A surface crowded with carboxylates and interrupted by aromatic and aliphatic side chains poses a double problem: a binder has to accommodate the charge while covering the nonpolar patches in between. The site on this HicB family protein from Finegoldia magna was such a surface, and the starting design was a helical minibinder of 72 residues. All the structures and binding effects described here were computed, and none was measured.

Target sequence: MKNDILYPVVMSKEDGRYFAQCYDYEEIYAEGDTIEEALKNIKEVFGLIFYDFEEDEYKKASNIEDIMKELKEGEFVVYVNVWLPYEFSKVKVVNTKKTLTIPNHLNMLGQYKNINFSKILTEALEKELNVK

Starting binder sequence: SEVERLRRELSPLPPLRQVETIDALRLPGRIRAMLVQPTLLRANRAARRAIRAFLDETRPRRQAEERAARRQ

Folding the sequences together gives this model.
């Protein structure tokens, strides 16, 4: 099973906003005030559309030479890598249990100070994964 | 707006019928996507698969029409 997908996205700009349109899936589009925002938004749409796909339902991504023949003035192509586990997790947000081991002195001190281990772990993971 | 008006007119139809109607209107691609995506996202699994099949079957026609429009 793929954890990543790579699809070409046709970008355009109109009235100060960027529009992102997946070439291979007409229903996958997004927009934003910046290129970065539009790309972030279309990755979320990939997750929303693909979460119920079977492995054999994914289209082969079109190659850039064919897309370039169809581009309109002002359009450009960005190949977008989508990490499916991340985007799927956003479709269904639930807390899960994770069993871990940590050094005993940290466990003892954390218990003494009554810290929230789950909250601290979550914040550290968000930073490490560069997510919010 | 024109998109909001179309959404209201189409909303009573089953999801696949909404997408078929949108296709028949021959709307500009961005406007078409703005109507199709919400319909697809709200649809159940069976309707989403039917909509995707319809979009795939009709895509060559839409691409040919877009190419023809560019030549003029």
């Amino acid at each position: 099973m793929k954890n990543d997908i790579l699809y070409p996205v046709v970008m355009s700009k109109e009235d100060g906003r960027y529009f992102a349109q997946c070439y291979d899936y007409e229903e996958i589009y997004a927009e934003g005030d910046t290129i970065e925002e539009a790309l972030k938004n279309i990755k979320e749409v990939f997750g929303l559309i693909f979460y119920d796909f079977e492995e054999d339902e994914y289209k082969k991504a079109s190659n850039i030479e064919d897309i370039m023949k169809e581009l309109k003035e002002g359009e450009f192509v960005v190949y977008v890598n989508v990490w499916l586990p991340y985007e799927f997790s956003k479709v269904k947000v639930v807390n899960t249990k994770k069993t871990l081991t940590i050094p005993n002195h940290l466990n003892m001190l954390g218990q003494y100070k009554n810290i929230n281990f789950s909250k601290i772990l979550t914040e550290a993971l968000e930073k490490e994964l560069n997510v919010k | 707006s024109e998109v909001e008006r179309l959404r209201r007119e189409l909303s009573p139809l089953p999801p696949l019928r909404q997408v078929e109607t949108i296709d028949a209107l021959r709307l500009p691609g961005r406007i078409r996507a703005m109507l199709v995506q919400p319909t697809l996202l709200r649809a159940n699994r069976a309707a989403r698969r039917a909509i995707r099949a319809f979009l795939d079957e009709t895509r060559p026609r839409r691409q040919a029409e877009e190419r023809a429009a560019r030549r003029q």

The binder met the target with its third and fourth helices. Each mutant was made from the best design so far, the incumbent, and compared with it.

The first mutant was Glu66Met, in the binder's fourth helix, where the glutamate had formed a salt bridge with the target's Lys72. Predicted binding was much weaker, and the mutant could not be placed reliably on the target. Methionine is uncharged, so the loss of the ion pair was the likely cause.

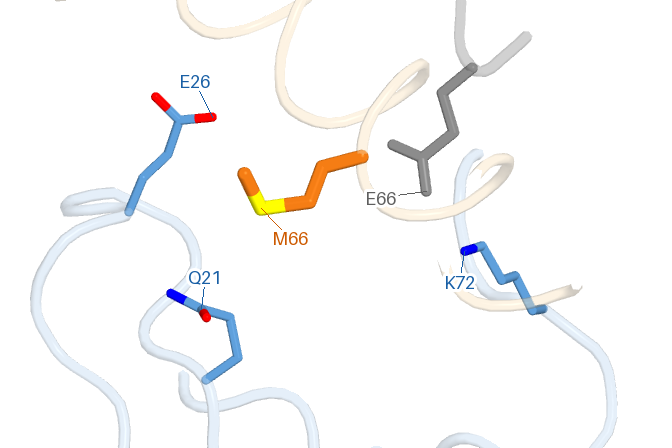
Glu66Met overlaid on the incumbent's pose near the target's Gln21, Glu26 and Lys72, with the old side chain gray, the new one orange and target residues blue. Throughout, dashed lines are the polar contacts of just the one model drawn; the text follows the consensus of the predictions, so the two can differ.

Leu41His changed a third-helix leucine that had rested against the target's Leu48 and Ile49. The modelled interaction got weaker. Histidine only grazed the target's Leu48 and Tyr51, and the binder's Gln37 stopped packing on the target's Tyr29. A polar ring probably suited this aliphatic patch less well than leucine.

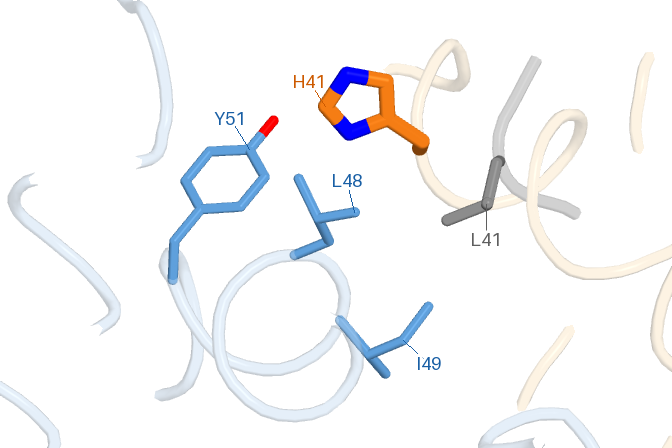
Leu41His beside the target's Leu48, Ile49 and Tyr51.

Arg52Val/Arg70His replaced two fourth-helix arginines. Arg52 had lain against the target's Phe53 and paired with its Glu57, while Arg70 had packed on the target's Glu70 and hydrogen-bonded to its backbone. Predicted affinity decreased sharply. Valine scarcely reached the target's Glu27 and Phe53, and histidine settled against its Lys72. The lost salt bridge was a plausible cause, though the two mutations could not be separated.

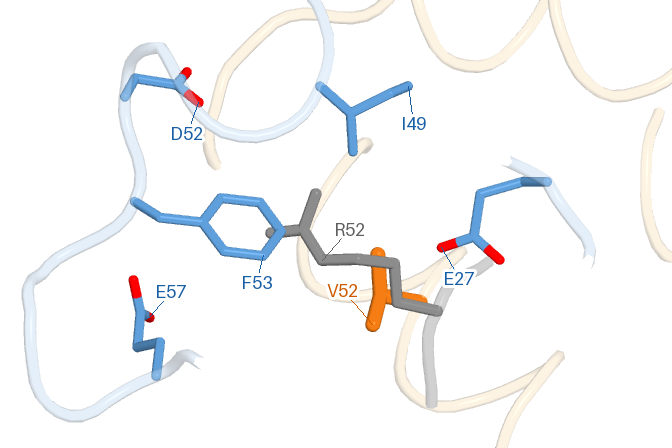
Arg52Val with the target's Glu27, Phe53 and Glu57.

Arg52Gln changed that same contact with the target's Phe53 and Glu57 on its own. This mutant was expected to be a far weaker binder, and no dependable pose emerged. Glutamine is polar but shorter and neutral, which suggested that arginine's reach and charge both served this spot.

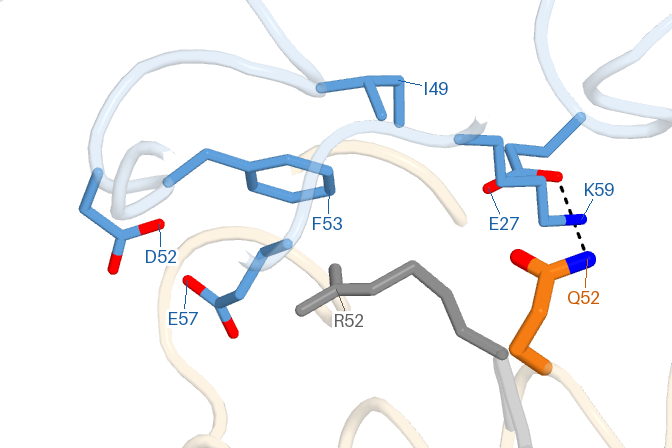
Arg52Gln among the target's Glu27, Asp52, Phe53 and Glu57.

In Leu55Gln, the fourth helix gave up a leucine that had packed against the target's Glu27. The modelled interaction became much weaker, leaving the binding geometry uncertain. Even a glutamate offers nonpolar methylene groups, and leucine may have covered them better than an amide could.

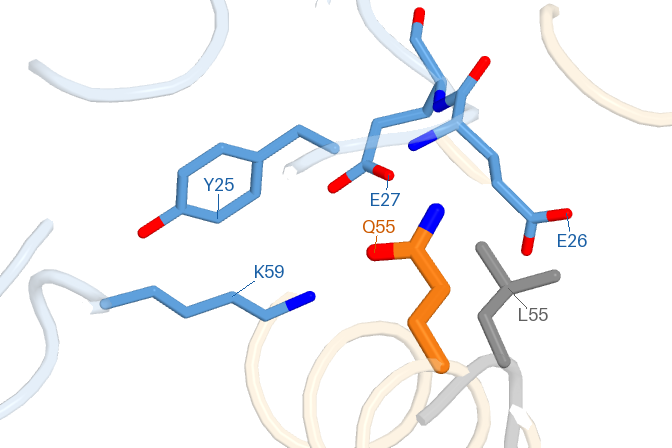
Leu55Gln overlaid on the incumbent's pose near the target's Tyr25, Glu26 and Glu27.

Arg52Ala/Gln63Glu combined a mutation of the arginine touching the target's Phe53 and Glu57 with one of a fourth-helix glutamine that had hydrogen-bonded to its Tyr23. Predicted binding was weaker. Neither new residue kept a steady contact, although the binder's Arg49 gained a hydrogen bond to the backbone of the target's Asp52. Either loss could have contributed, and the contacts did not explain why this mutant suffered less than the others lacking Arg52.

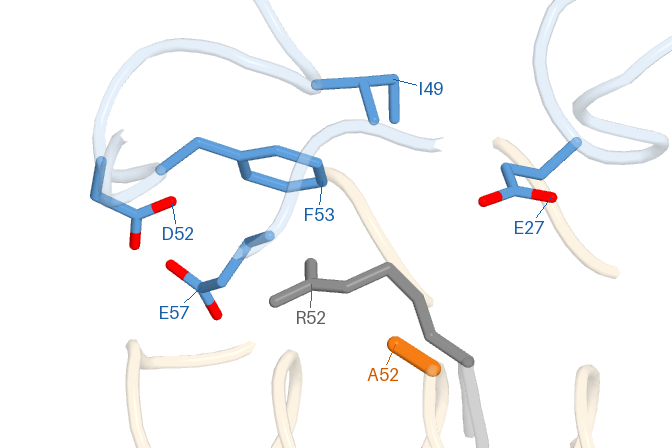
Arg52Ala with the target's Asp52, Phe53 and Glu57.

Leu40Tyr altered a third-helix leucine that had packed on the target's Glu27 and Ile49. Predicted affinity increased, and the mutant became the incumbent. Tyrosine kept the same partners, and the binder's Gln63 gained packing on the target's Glu70, while its Arg48 and Arg70 lost their hydrogen bonds to the target backbone. A broad ring with a polar tip may have fitted this border between an acid and a hydrophobe better.

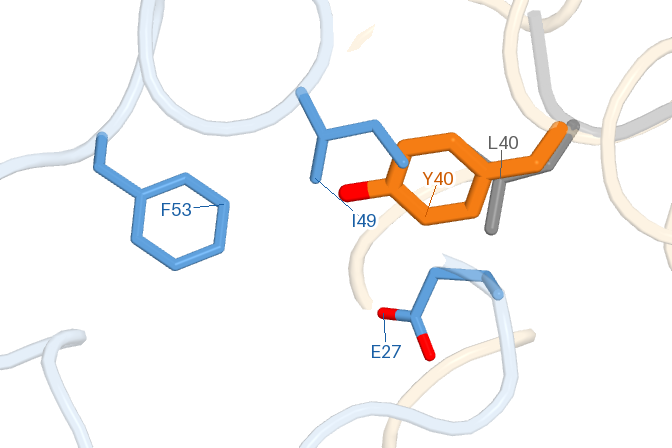
Leu40Tyr beside the target's Glu27, Ile49 and Phe53.

Next came Arg7Leu/Arg59Lys. Arg7, in the binder's first helix, had made no lasting target contact, whereas Arg59, in the fourth, had packed on the target's Tyr23 and hydrogen-bonded to its backbone. The modelled interaction got stronger, so both mutations were carried forward with Tyr40. Leu7 also stayed clear of the target, lysine reproduced the arginine's contacts, and the binder's Asp56 gained packing on the target's Lys59. So small a change in contacts did not explain the gain, and neither mutation could be credited alone.

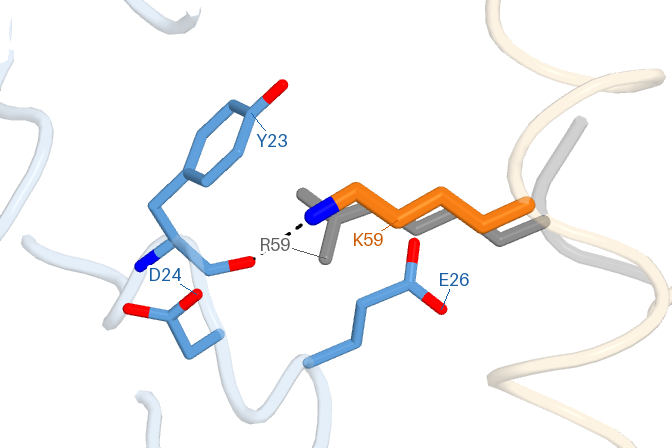
Arg59Lys with the target's Tyr23, Asp24 and Glu26.

Gln37Ile/Arg49Met changed a residue in each contacting helix. The glutamine had hydrogen-bonded to the backbone of the target's Glu27 and Tyr29, and the arginine had paired with its Glu57. The result was expected to be a much weaker binder. Isoleucine merely packed on Glu27, methionine hardly met Glu57, and the binder's Tyr40 lost its own contact with Glu27. Nonpolar side chains could replace neither polar interaction, which probably mattered, though the share of each remained unknown.

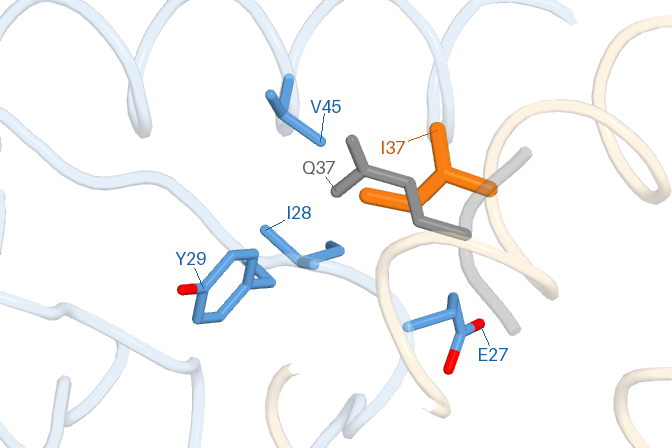
Gln37Ile near the target's Glu27, Ile28, Tyr29 and Val45.

Arg70Gln replaced an arginine near the binder's C-terminus that by then lay against the target's Lys72. Predicted binding was essentially unchanged, and the incumbent stayed. Glutamine packed on the same lysine, so this contact apparently did not need a positive charge.

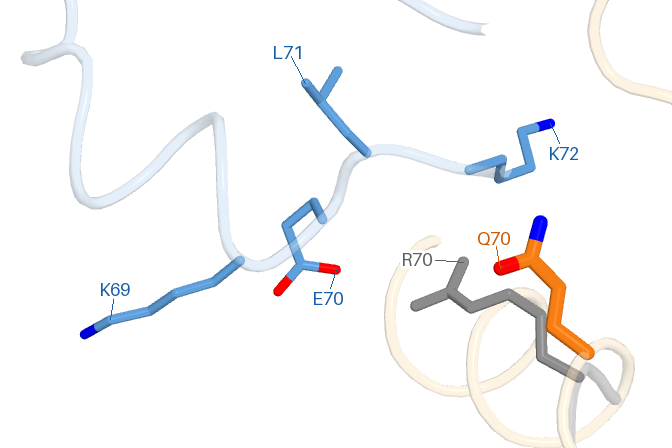
Arg70Gln beside the target's Glu70, Leu71 and Lys72.

Tyr40Arg exchanged the binder's ring over the target's Glu27 and Ile49 for a cation. Predicted affinity fell steeply, and the complex had no trustworthy arrangement. Although an acid lay nearby, both leucine and tyrosine had served better, suggesting that the position called for nonpolar surface more than for a complementary charge.

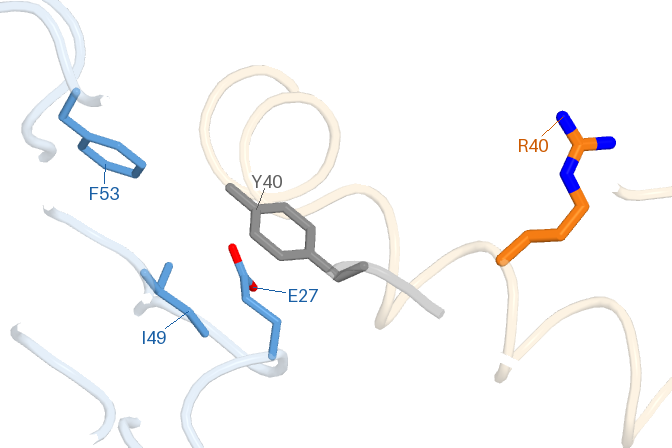
Tyr40Arg overlaid on the incumbent's pose near the target's Glu27, Ile49 and Phe53.

Arg48Gln removed a fourth-helix arginine that had formed a salt bridge with the target's Asp52. The modelled interaction stayed about as strong, and the mutation was not kept. Glutamine only brushed the aspartate, but the binder's Arg45 paired with it in place of the target's Glu54, and the binder's Arg49 found the target's Asp56. Neighbouring arginines seemed able to compensate.

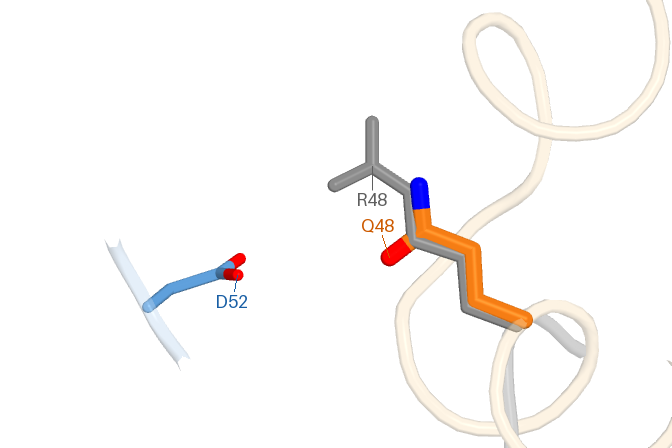
Arg48Gln with the target's Asp52.

Arg45Glu reversed a charge in the binder's fourth helix. The arginine had hydrogen-bonded to the backbone of the target's Asp52 and formed salt bridges with its Glu54 and Glu57. Predicted binding was far weaker, with no credible pose. Placing a carboxylate among these acids probably caused repulsion.

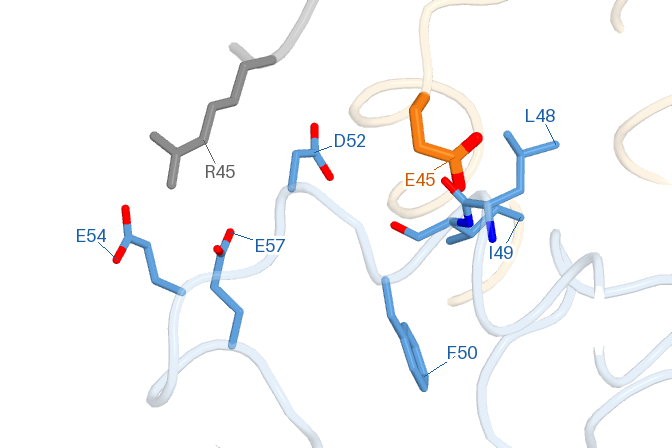
Arg45Glu overlaid on the incumbent's pose near the target's Asp52, Glu54 and Glu57.

Arg45Met put a neutral side chain in place of the same arginine facing the target's Asp52, Glu54 and Glu57. Predicted affinity held roughly steady, and the incumbent remained. Methionine made only a glancing contact with Asp52. The arginine's salt bridges therefore appeared dispensable, perhaps because exposed ion pairs gain little over solvation by water, and repulsion remained the better explanation for the glutamate result.

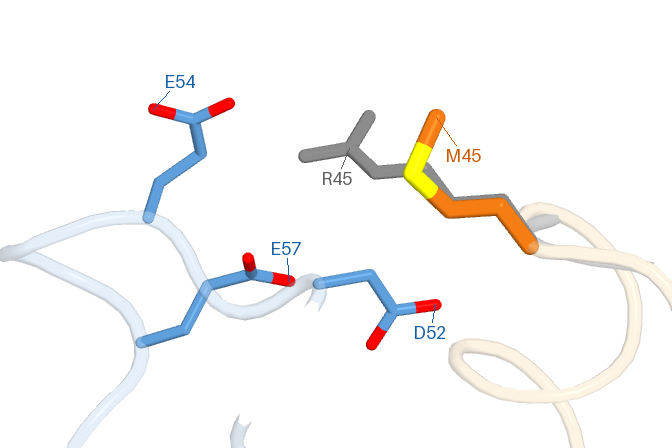
Arg45Met beside the target's Asp52, Glu54 and Glu57.

Arg45Leu/Lys59Gln changed that arginine again, along with the binder lysine that had packed on the target's Tyr23 and hydrogen-bonded to its backbone. The modelled interaction got much weaker, and the binder's placement was unresolved. Since methionine had been tolerated at position 45, suspicion fell on the loss of the lysine. However, leucine's branched shape or the combined loss of positive charge could also have been responsible.

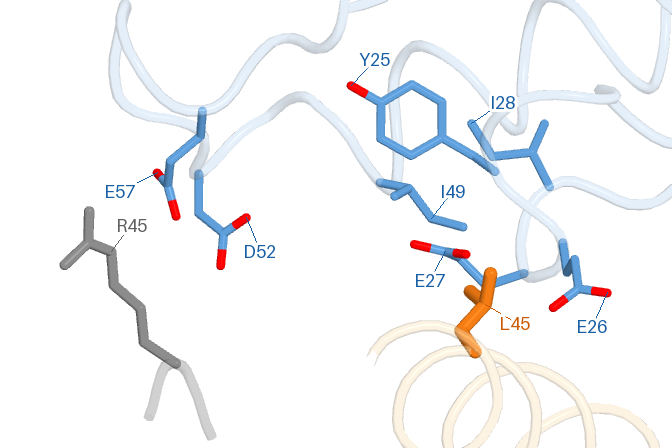
Arg45Leu overlaid on the incumbent's pose, with the target's Ile49, Asp52 and Glu57 among the residues drawn.

Ala33Ile/Leu41Lys altered two third-helix residues. Alanine had packed on the target's Tyr29, and leucine by then only lightly touched its Leu48 and Ile49. This mutant was expected to be a far weaker binder. Isoleucine packed on the target's Glu26 and Tyr29, while lysine just reached Leu48. Crowding at position 33 or a charge beside the aliphatic patch could have been the cause, the latter being consistent with the earlier histidine result.

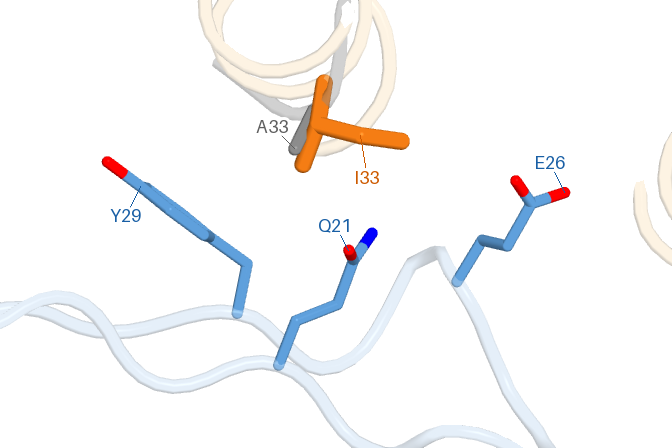
Ala33Ile with the target's Gln21, Glu26 and Tyr29.

Gly29Asn added a side chain to the binder's third helix, where glycine had made no steady contact. Predicted binding was stronger, and this mutant became the incumbent. Asparagine hydrogen-bonded to the target's Gln21. The binder's neighbouring Arg30 traded its salt bridge with the target's Glu14 for packing there, and paired instead with the target's Asp15 and Glu31. The new hydrogen bond and the rearranged arginine plausibly both helped.

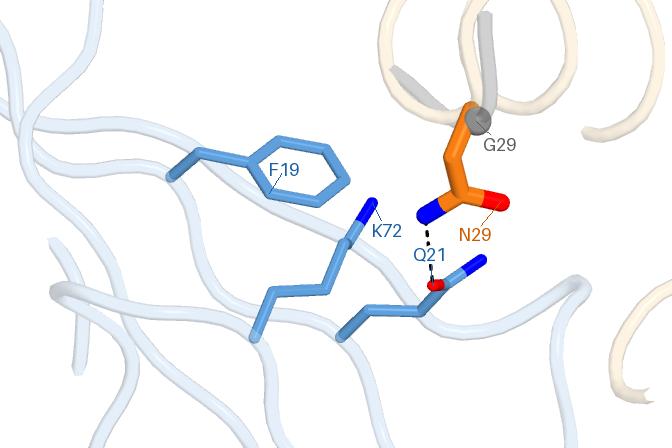
Gly29Asn beside the target's Phe19, Gln21 and Lys72.

That mutant, Arg7Leu/Gly29Asn/Leu40Tyr/Arg59Lys relative to the start, was the best design overall. Its predicted binding was far stronger than that of the starting design, and its interface was modelled with confidence.

Final binder sequence: SEVERLLRELSPLPPLRQVETIDALRLPNRIRAMLVQPTYLRANRAARRAIRAFLDETKPRRQAEERAARRQ

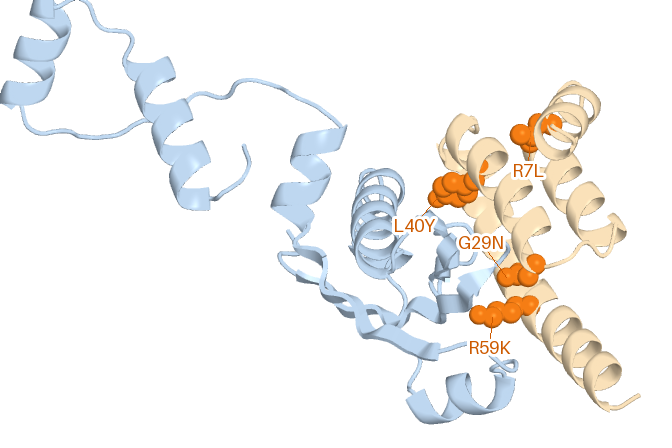
The final complex, with the target pale blue, the binder pale orange and the side chains that differ from the start as orange spheres.

The predictions favored a binder that matched this acidic target patch by patch. On the third helix they preferred Tyr40 over the target's Glu27 and Ile49, a nonpolar Leu41 near its Leu48, and Asn29 as a hydrogen-bond partner for its Gln21. On the fourth they favored the long, cationic Arg52 against the target's Phe53 and Glu57, the nonpolar Leu55 on its Glu27, and the acidic Glu66 opposite its Lys72.

Evidence from paired mutations was less certain, but supported keeping a small Ala33, the backbone hydrogen bonds of Gln37 and Gln63's bond to the target's Tyr23. It likewise supported a cation at binder positions 49 and 59. The binder's Arg45, Arg48 and Arg70 each tolerated a neutral replacement, without predicted gain. The changes to avoid, by these predictions, were an acid at binder position 45, a cation at 40, polar replacements for the leucines at 41 and 55, and neutral replacements for Arg52 or Glu66.